# Mutating a minibinder against an Hsp20/alpha crystallin family protein

The target, a bacterial Hsp20/alpha crystallin family protein: MPNLPFKIPSLYADLGEAEGTLSFERDVLTIEIQTSDSIIGLLKSGVKEFNIPLSELSEVQFTAKLFSNKLHIRSKKMSTLADIPGYEKGELQLTIARKHKDTAENFVVDLQIRIQEENLKKMESDDLS

The starting binder, 63 residues long: QHISEILIILLIILIKKVKKMNKKIKRQALKLVRKLIKAIKNNNPKGAFKIIIQIIKVIIKSQ

Predicted complex (target, then binder):
């Protein structure tokens, strides 16, 4: 259950960027984000923590390309992720450094399994259990 | 790595199909899905593919 460092792509014209870590435990995905403003230079804008129930997630994907490693997080409802920096068009996109590629691949496999376990639990509860 | 990713993709696809099934057959399919998740977690790909085949048979039979 390692922490997975990430960066969020430039928010607009390279005026701001965010970085953070992903982790999950039991039934919650934790997203910790630190934002900075490149114009201000020396000051960090703050640290925010988002705790997302796995039952609210629909899918997680890791796409590894020669010059881009992206982790994609989708939720069942737009409101679940809408306040998180970098959320666009129904998903949160996180940039993963090449050195963290192997960690990200394992993280996504484990997280996907946990998400599907939560989906199964709900389906079992809705039917009979 | 690649085997696990394939199994996860199949798991997602099968769960979506099982969600649409009628109540009686859905219960049978959900038991198999739980076994599939356990096989994937235990790094048992041969067992996982056997269970996938069983789930597919249930889906086809329900049509």
């Amino acid at each position: 259950m390692p922490n997975l460092p990430f960066k969020i792509p430039s928010l607009y014209a390279d005026l701001g960027e965010a970085e953070g870590t992903l982790s999950f435990e039991r039934d919650v995905l934790t997203i910790e984000i630190q934002t900075s403003d490149s114009i201000i230079g020396l000051l960090k804008s703050g640290v925010k923590e988002f705790n997302i129930p796995l039952s609210e997630l629909s899918e997680v994907q890791f796409t590894a390309k020669l010059f881009s490693n992206k982790l994609h997080i989708r939720s069942k409802k737009m409101s679940t992720l809408a306040d998180i920096p970098g959320y666009e068009k129904g998903e949160l996109q996180l940039t993963i450094a090449r050195k963290h590629k192997d960690t990200a691949e394992n993280f996504v496999v484990d997280l996907q399994i946990r998400i599907q376990e939560e989906n199964l639990k709900k389906m079992e509860s809705d039917d009979l259990s | 790595q690649h085997i696990s990713e394939i199994l996860i993709i199949l798991l997602i696809i099968l769960i979506k199909k099982v969600k649409k099934m009628n109540k009686k057959i859905k219960r049978q399919a959900l038991k198999l899905v739980r076994k599939l998740i356990k096989a994937i977690k235990n790094n048992n790909p041969k067992g996982a593919f056997k269970i996938i085949i069983q789930i597919i048979k249930v889906i086809i039979k329900s049509q």

The site is a helical stretch near the target sequence's C-terminus, where hydrophobic Ile113, Leu120 and Met123 lie among glutamines and acidic residues. Two binder helices rest against it.

All structures and effects on binding here are computed, not measured. Each round mutates the parent sequence, meaning the best design so far.

## Round 1: K26N

Problem: Would K26N hurt the binder's grip on the target?

Solution: Yes, it is predicted to weaken binding. Lys26 on binder helix 2 only grazes target Met123, yet with asparagine the binder cannot be placed reliably. A long, positive side chain may matter here.

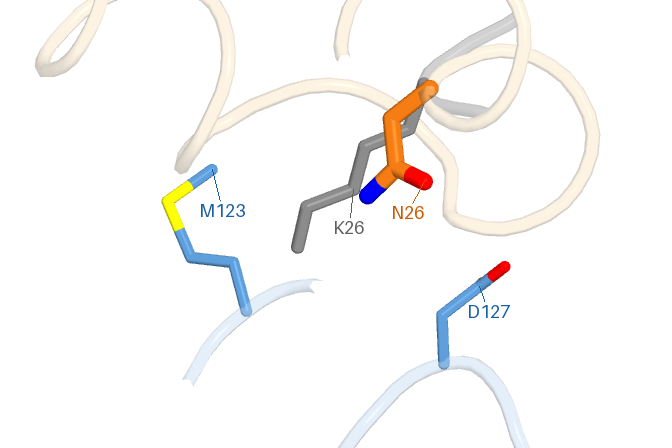
K26N beside target Met123 and Asp127, with the old side chain gray, the new one orange and target residues blue. Throughout, dashed lines are the polar contacts of just the one model drawn; the discussion ignores those that don't recur across predictions.

## Round 2: R34L

Problem: Does R34L improve complementarity at the interface?

Solution: No, predicted binding worsens sharply. Arg34 on binder helix 2 rests on target Leu120 and forms a salt bridge with Glu124. Leucine cannot pair with an acid, but without a dependable model of the complex, the cause stays uncertain.

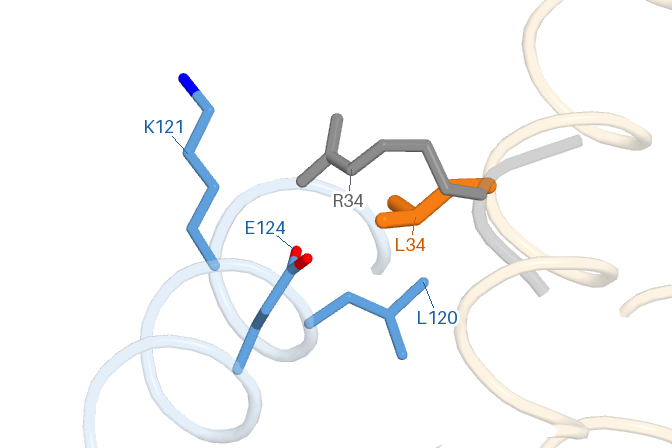
R34L with target Leu120, Lys121 and Glu124.

## Round 3: V33I

Problem: Is V33I positive, negative or null for predicted affinity?

Solution: Null, most likely, so the parent sequence stays. On binder helix 2, valine and the slightly larger isoleucine both meet target Leu120, apparently serving equally well.

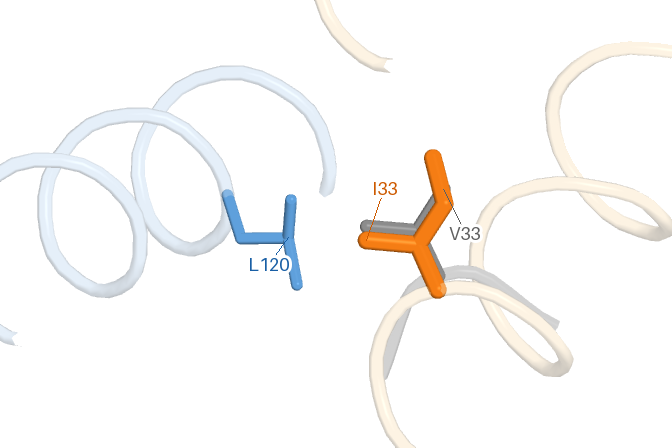
V33I with target Leu120.

## Round 4: I15V

Problem: How does I15V fare compared with the parent sequence?

Solution: It fares better in the prediction and is carried forward. Ile15 on binder helix 1 contacts target Gln116, while valine also reaches Leu120. Binder Ile8 gains target Val109 and binder Lys23 gains target Asp127, while binder Glu5 eases away from like-charged target Glu105. The smaller side chain may let the helices settle differently.

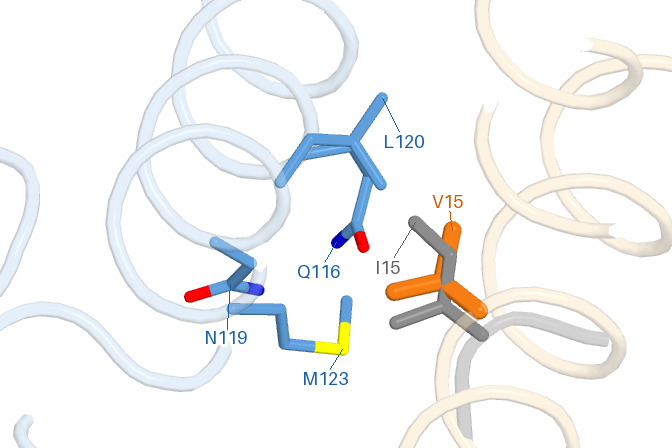
I15V with target Gln116, Asn119, Leu120 and Met123.

## Round 5: L11F and L30V

Problem: Would L11F with L30V loosen the binder's hold?

Solution: Yes, predicted binding is much weaker. On binder helix 1, Phe11 adds target Ile113 to leucine's contact with Gln116. On helix 2, position 30 trades target Met123 for Leu120 and Glu124. Binder Lys19 also approaches like-charged target Lys76. Neither mutation can be blamed individually.

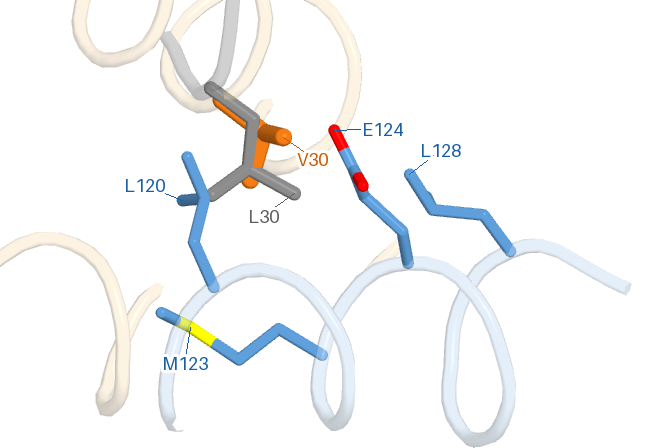
L30V with target Leu120, Met123, Glu124 and Leu128.

## Round 6: R27M

Problem: Does R27M improve the fit to the target?

Solution: No, modelled binding worsens greatly. Arg27 on binder helix 2 only brushes target Asp127, whereas methionine lies against it. Losing a positive charge near this acid may outweigh the closer contact.

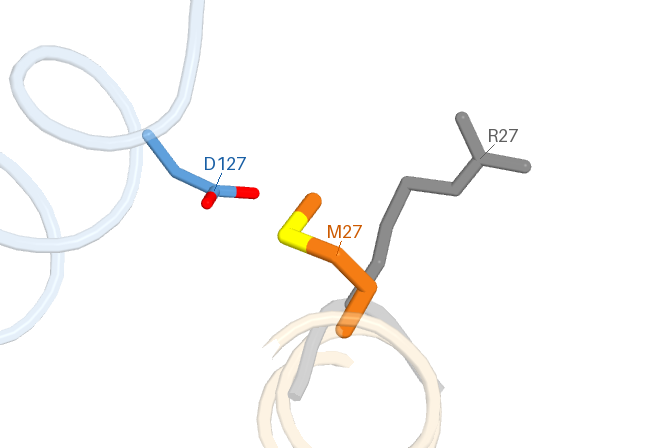
R27M with target Asp127.

## Round 7: K26R

Problem: Does K26R rate as positive, negative or null for predicted affinity?

Solution: Strongly positive, most likely, and it joins I15V in the parent sequence. Where lysine on binder helix 2 skims target Met123, arginine settles against Met123 and Asp127 and forms a salt bridge with the latter. Its longer reach and broad charged tip probably suit this acidic end of the site.

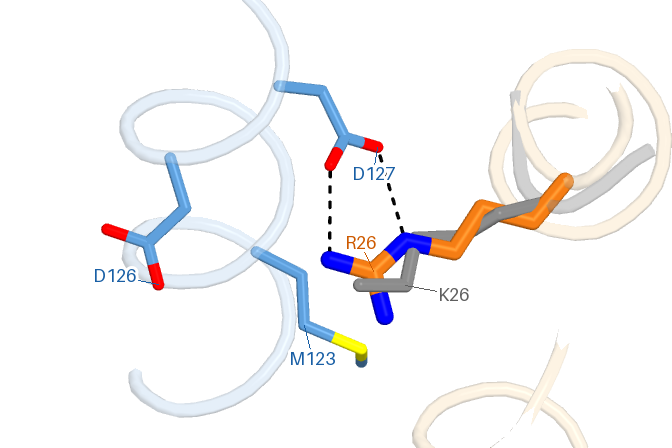
K26R with target Met123, Asp126 and Asp127.

## Round 8: V15D and R34Q

Problem: How does V15D with R34Q compare with the parent sequence?

Solution: It is predicted to fare far worse. Binder Val15 contacts target Gln116 and binder Arg34 pairs with target Glu124, but the variant has no trustworthy placement. Burying an aspartate against an acidic target could be costly, though the two mutations' effects cannot be separated.

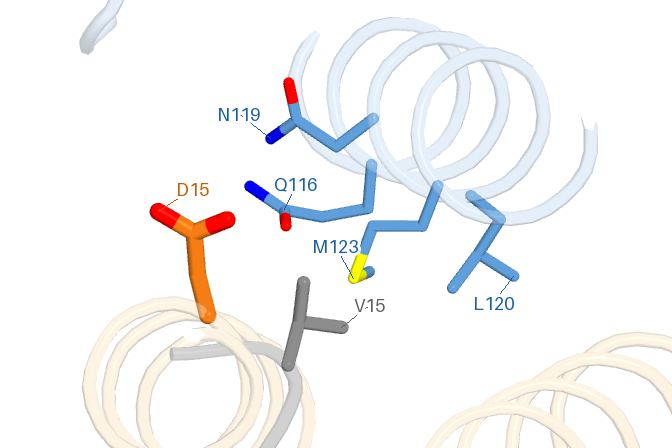
V15D, overlaid on the parent's pose, with target Gln116, Asn119, Leu120 and Met123.

## Round 9: S4K

Problem: Would S4K hurt the binder's grip?

Solution: No, predicted binding holds steady. Ser4 on binder helix 1 has no consistent partner, while lysine reaches target Val109. That contact seems to add little, and the parent sequence is unchanged.

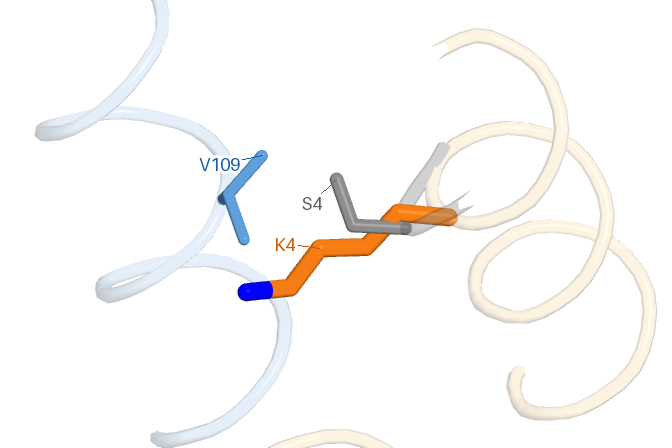
S4K with target Val109.

## Round 10: K23F

Problem: Does K23F make the interface more complementary?

Solution: No, computed binding worsens. Lys23 in the binder's loop lies against target Asp127, which phenylalanine hardly reaches. An uncharged ring is plausibly a poorer neighbour for that acid.

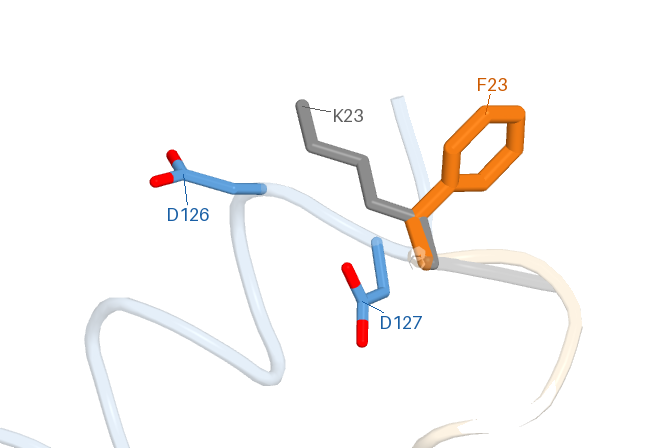
K23F with target Asp126 and Asp127.

## Round 11: K19F

Problem: Is the expected effect of K19F on affinity positive, negative or null?

Solution: Strongly negative, most likely. On binder helix 1, both lysine and phenylalanine rest on target Met123, so the contacts do not explain the drop.

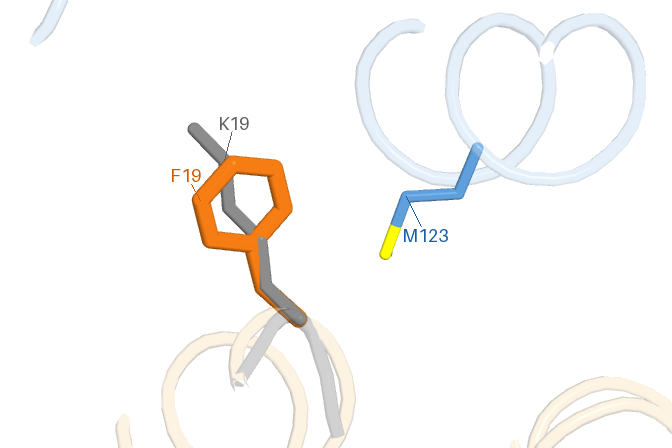
K19F with target Met123.

## Round 12: K41H

Problem: How does K41H fare relative to the parent sequence?

Solution: It fares much worse in the prediction. Lys41 on binder helix 2 forms a salt bridge with target Glu117. Histidine, shorter and mostly neutral, merely grazes target Ile113 and Glu117, so the lost charge pair is the likely cause.

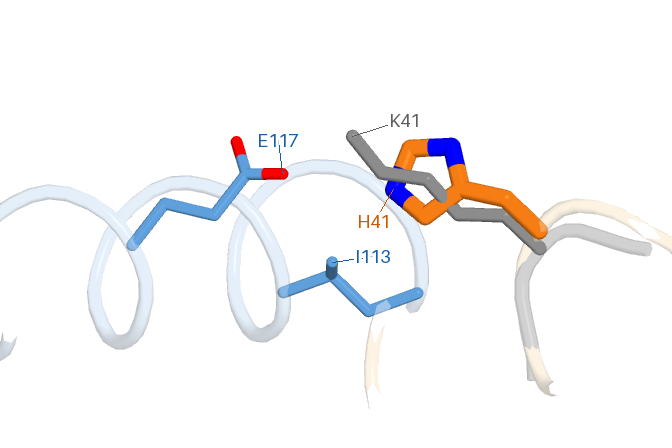
K41H with target Ile113 and Glu117.

## Round 13: L11Y

Problem: Would L11Y weaken the binder's hold?

Solution: Yes, it is expected to weaken binding severely. Leu11 on binder helix 1 sits against target Gln116, while the tyrosine variant finds no convincing bound arrangement. An aromatic ring may be too bulky here.

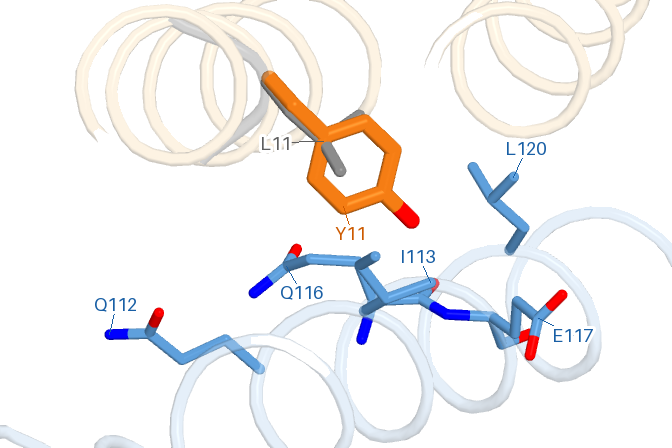
L11Y, overlaid on the parent's pose, with target Gln112, Ile113, Gln116, Glu117 and Leu120.

## Round 14: S4K and I8T

Problem: Do S4K and I8T together improve complementarity?

Solution: Yes, predicted binding improves, and both enter the parent sequence. On binder helix 1, Lys4 contacts target Val109 and forms a salt bridge with Asp110, which serine does not. Binder Thr8 keeps isoleucine's contacts with target Val109 and Gln112 but releases Ile113. Since S4K alone is neutral, I8T appears to make the difference, perhaps because the smaller threonine lets the lysine reach its acid.

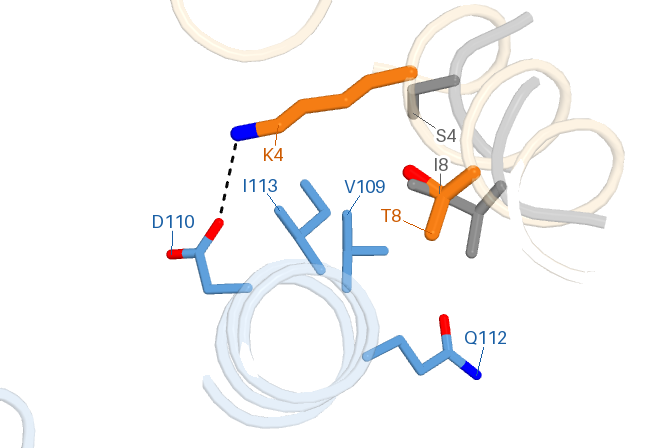
I8T and S4K with target Val109, Asp110, Gln112 and Ile113.

## Round 15: R34S

Problem: Is R34S positive, negative or null for modelled affinity?

Solution: Null, most likely, so binder Arg34 stays. Serine gives up the salt bridge with target Glu124 and scarcely meets Leu120. New contacts may compensate: binder Leu30 gains target Leu120, and binder Thr8 and Lys41 gain target Ile113. The bridge looks dispensable in this parent sequence.

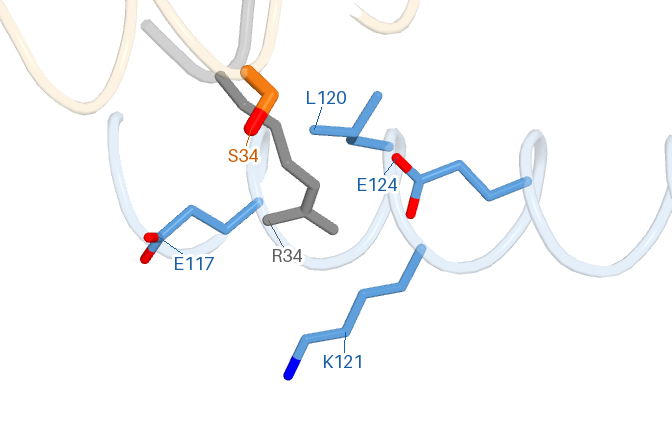
R34S with target Glu117, Leu120, Lys121 and Glu124.

## Round 16: K19R

Problem: How does K19R compare with the parent sequence?

Solution: It is predicted to fare about equally and is not kept. Arginine preserves both the charge of binder Lys19 and its contact with target Met123.

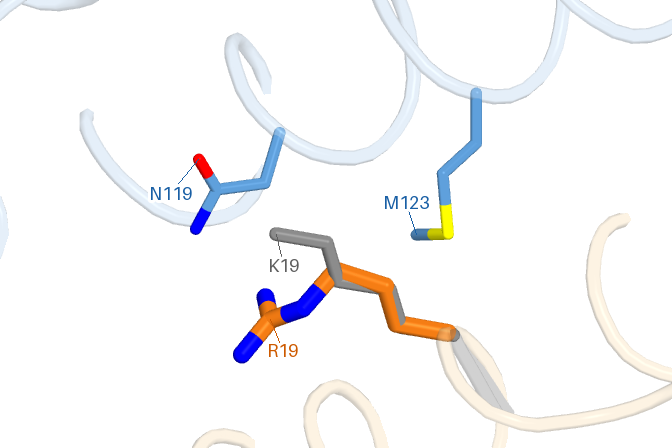
K19R with target Asn119 and Met123.

## Round 17: K19W

Problem: Would K19W hurt the binder's grip?

Solution: No, binding is expected to hold steady, and binder Lys19 stays. Tryptophan retains target Met123 and adds Asn119 and Lys122. A positive charge therefore seems optional here, and the wider contact may supply something that phenylalanine, tried in an earlier parent sequence, lacks.

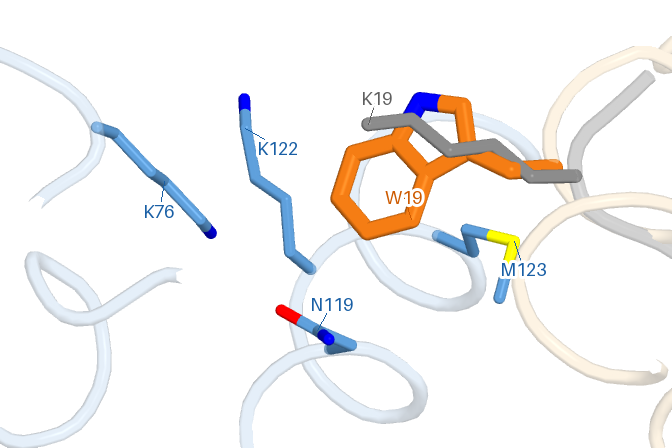
K19W with target Lys76, Asn119, Lys122 and Met123.

## Round 18: K4I and R26A

Problem: Do K4I and R26A improve the fit at the interface?

Solution: No, predicted binding worsens sharply. Binder Ile4 loses lysine's salt bridge with target Asp110 and only brushes Val109. Binder Ala26 loses arginine's hold on target Met123 and Asp127, although binder Arg27 now pairs with that aspartate. Either loss, or both, could account for the drop.

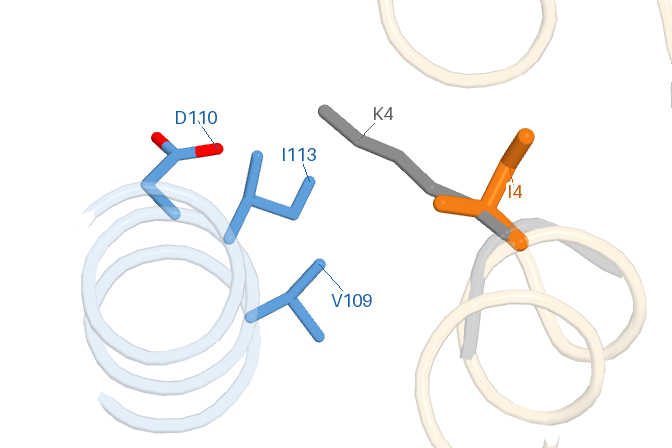
K4I with target Val109, Asp110 and Ile113.

## The final design

The best design carries S4K, I8T, I15V and K26R. It is predicted to bind far better than the starting binder, and its interface is modelled with confidence.

Final sequence: QHIKEILTILLIILVKKVKKMNKKIRRQALKLVRKLIKAIKNNNPKGAFKIIIQIIKVIIKSQ

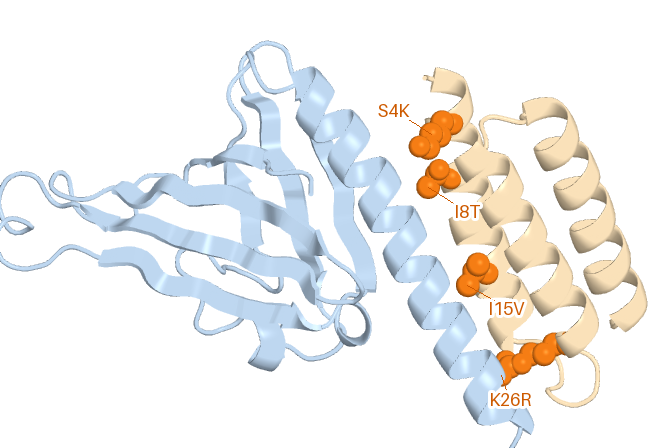
The final complex, with the target pale blue, the binder pale orange and the side chains changed by S4K, I8T, I15V and K26R as orange spheres.

## What this target wants from a binder

The predictions favor long, positive side chains spaced along the target's acidic helix. The best-supported pairs are binder Arg26 with target Asp127 and binder Lys41 with target Glu117. Binder Lys4 adds a bridge to target Asp110 when accompanied by Thr8 on the binder.

Between these charges, the predictions favor small to medium uncharged side chains. Binder Thr8 covers target Val109 and Gln112, binder Leu11, Ile12 and Val15 surround target Gln116, and valine or isoleucine at binder position 33 meets target Leu120.

Two binder positions are selectively tolerant, possibly depending on the surrounding sequence. Position 19 accepts lysine, arginine or tryptophan but fares poorly with phenylalanine, and position 34 accepts arginine or serine but fares poorly with leucine.

The predictions argue against removing positive charge at binder positions 23, 26, 27 and 41, and against an aromatic ring at 11. Aspartate at 15 and valine at 30 are also suspect, although each appears only alongside another mutation.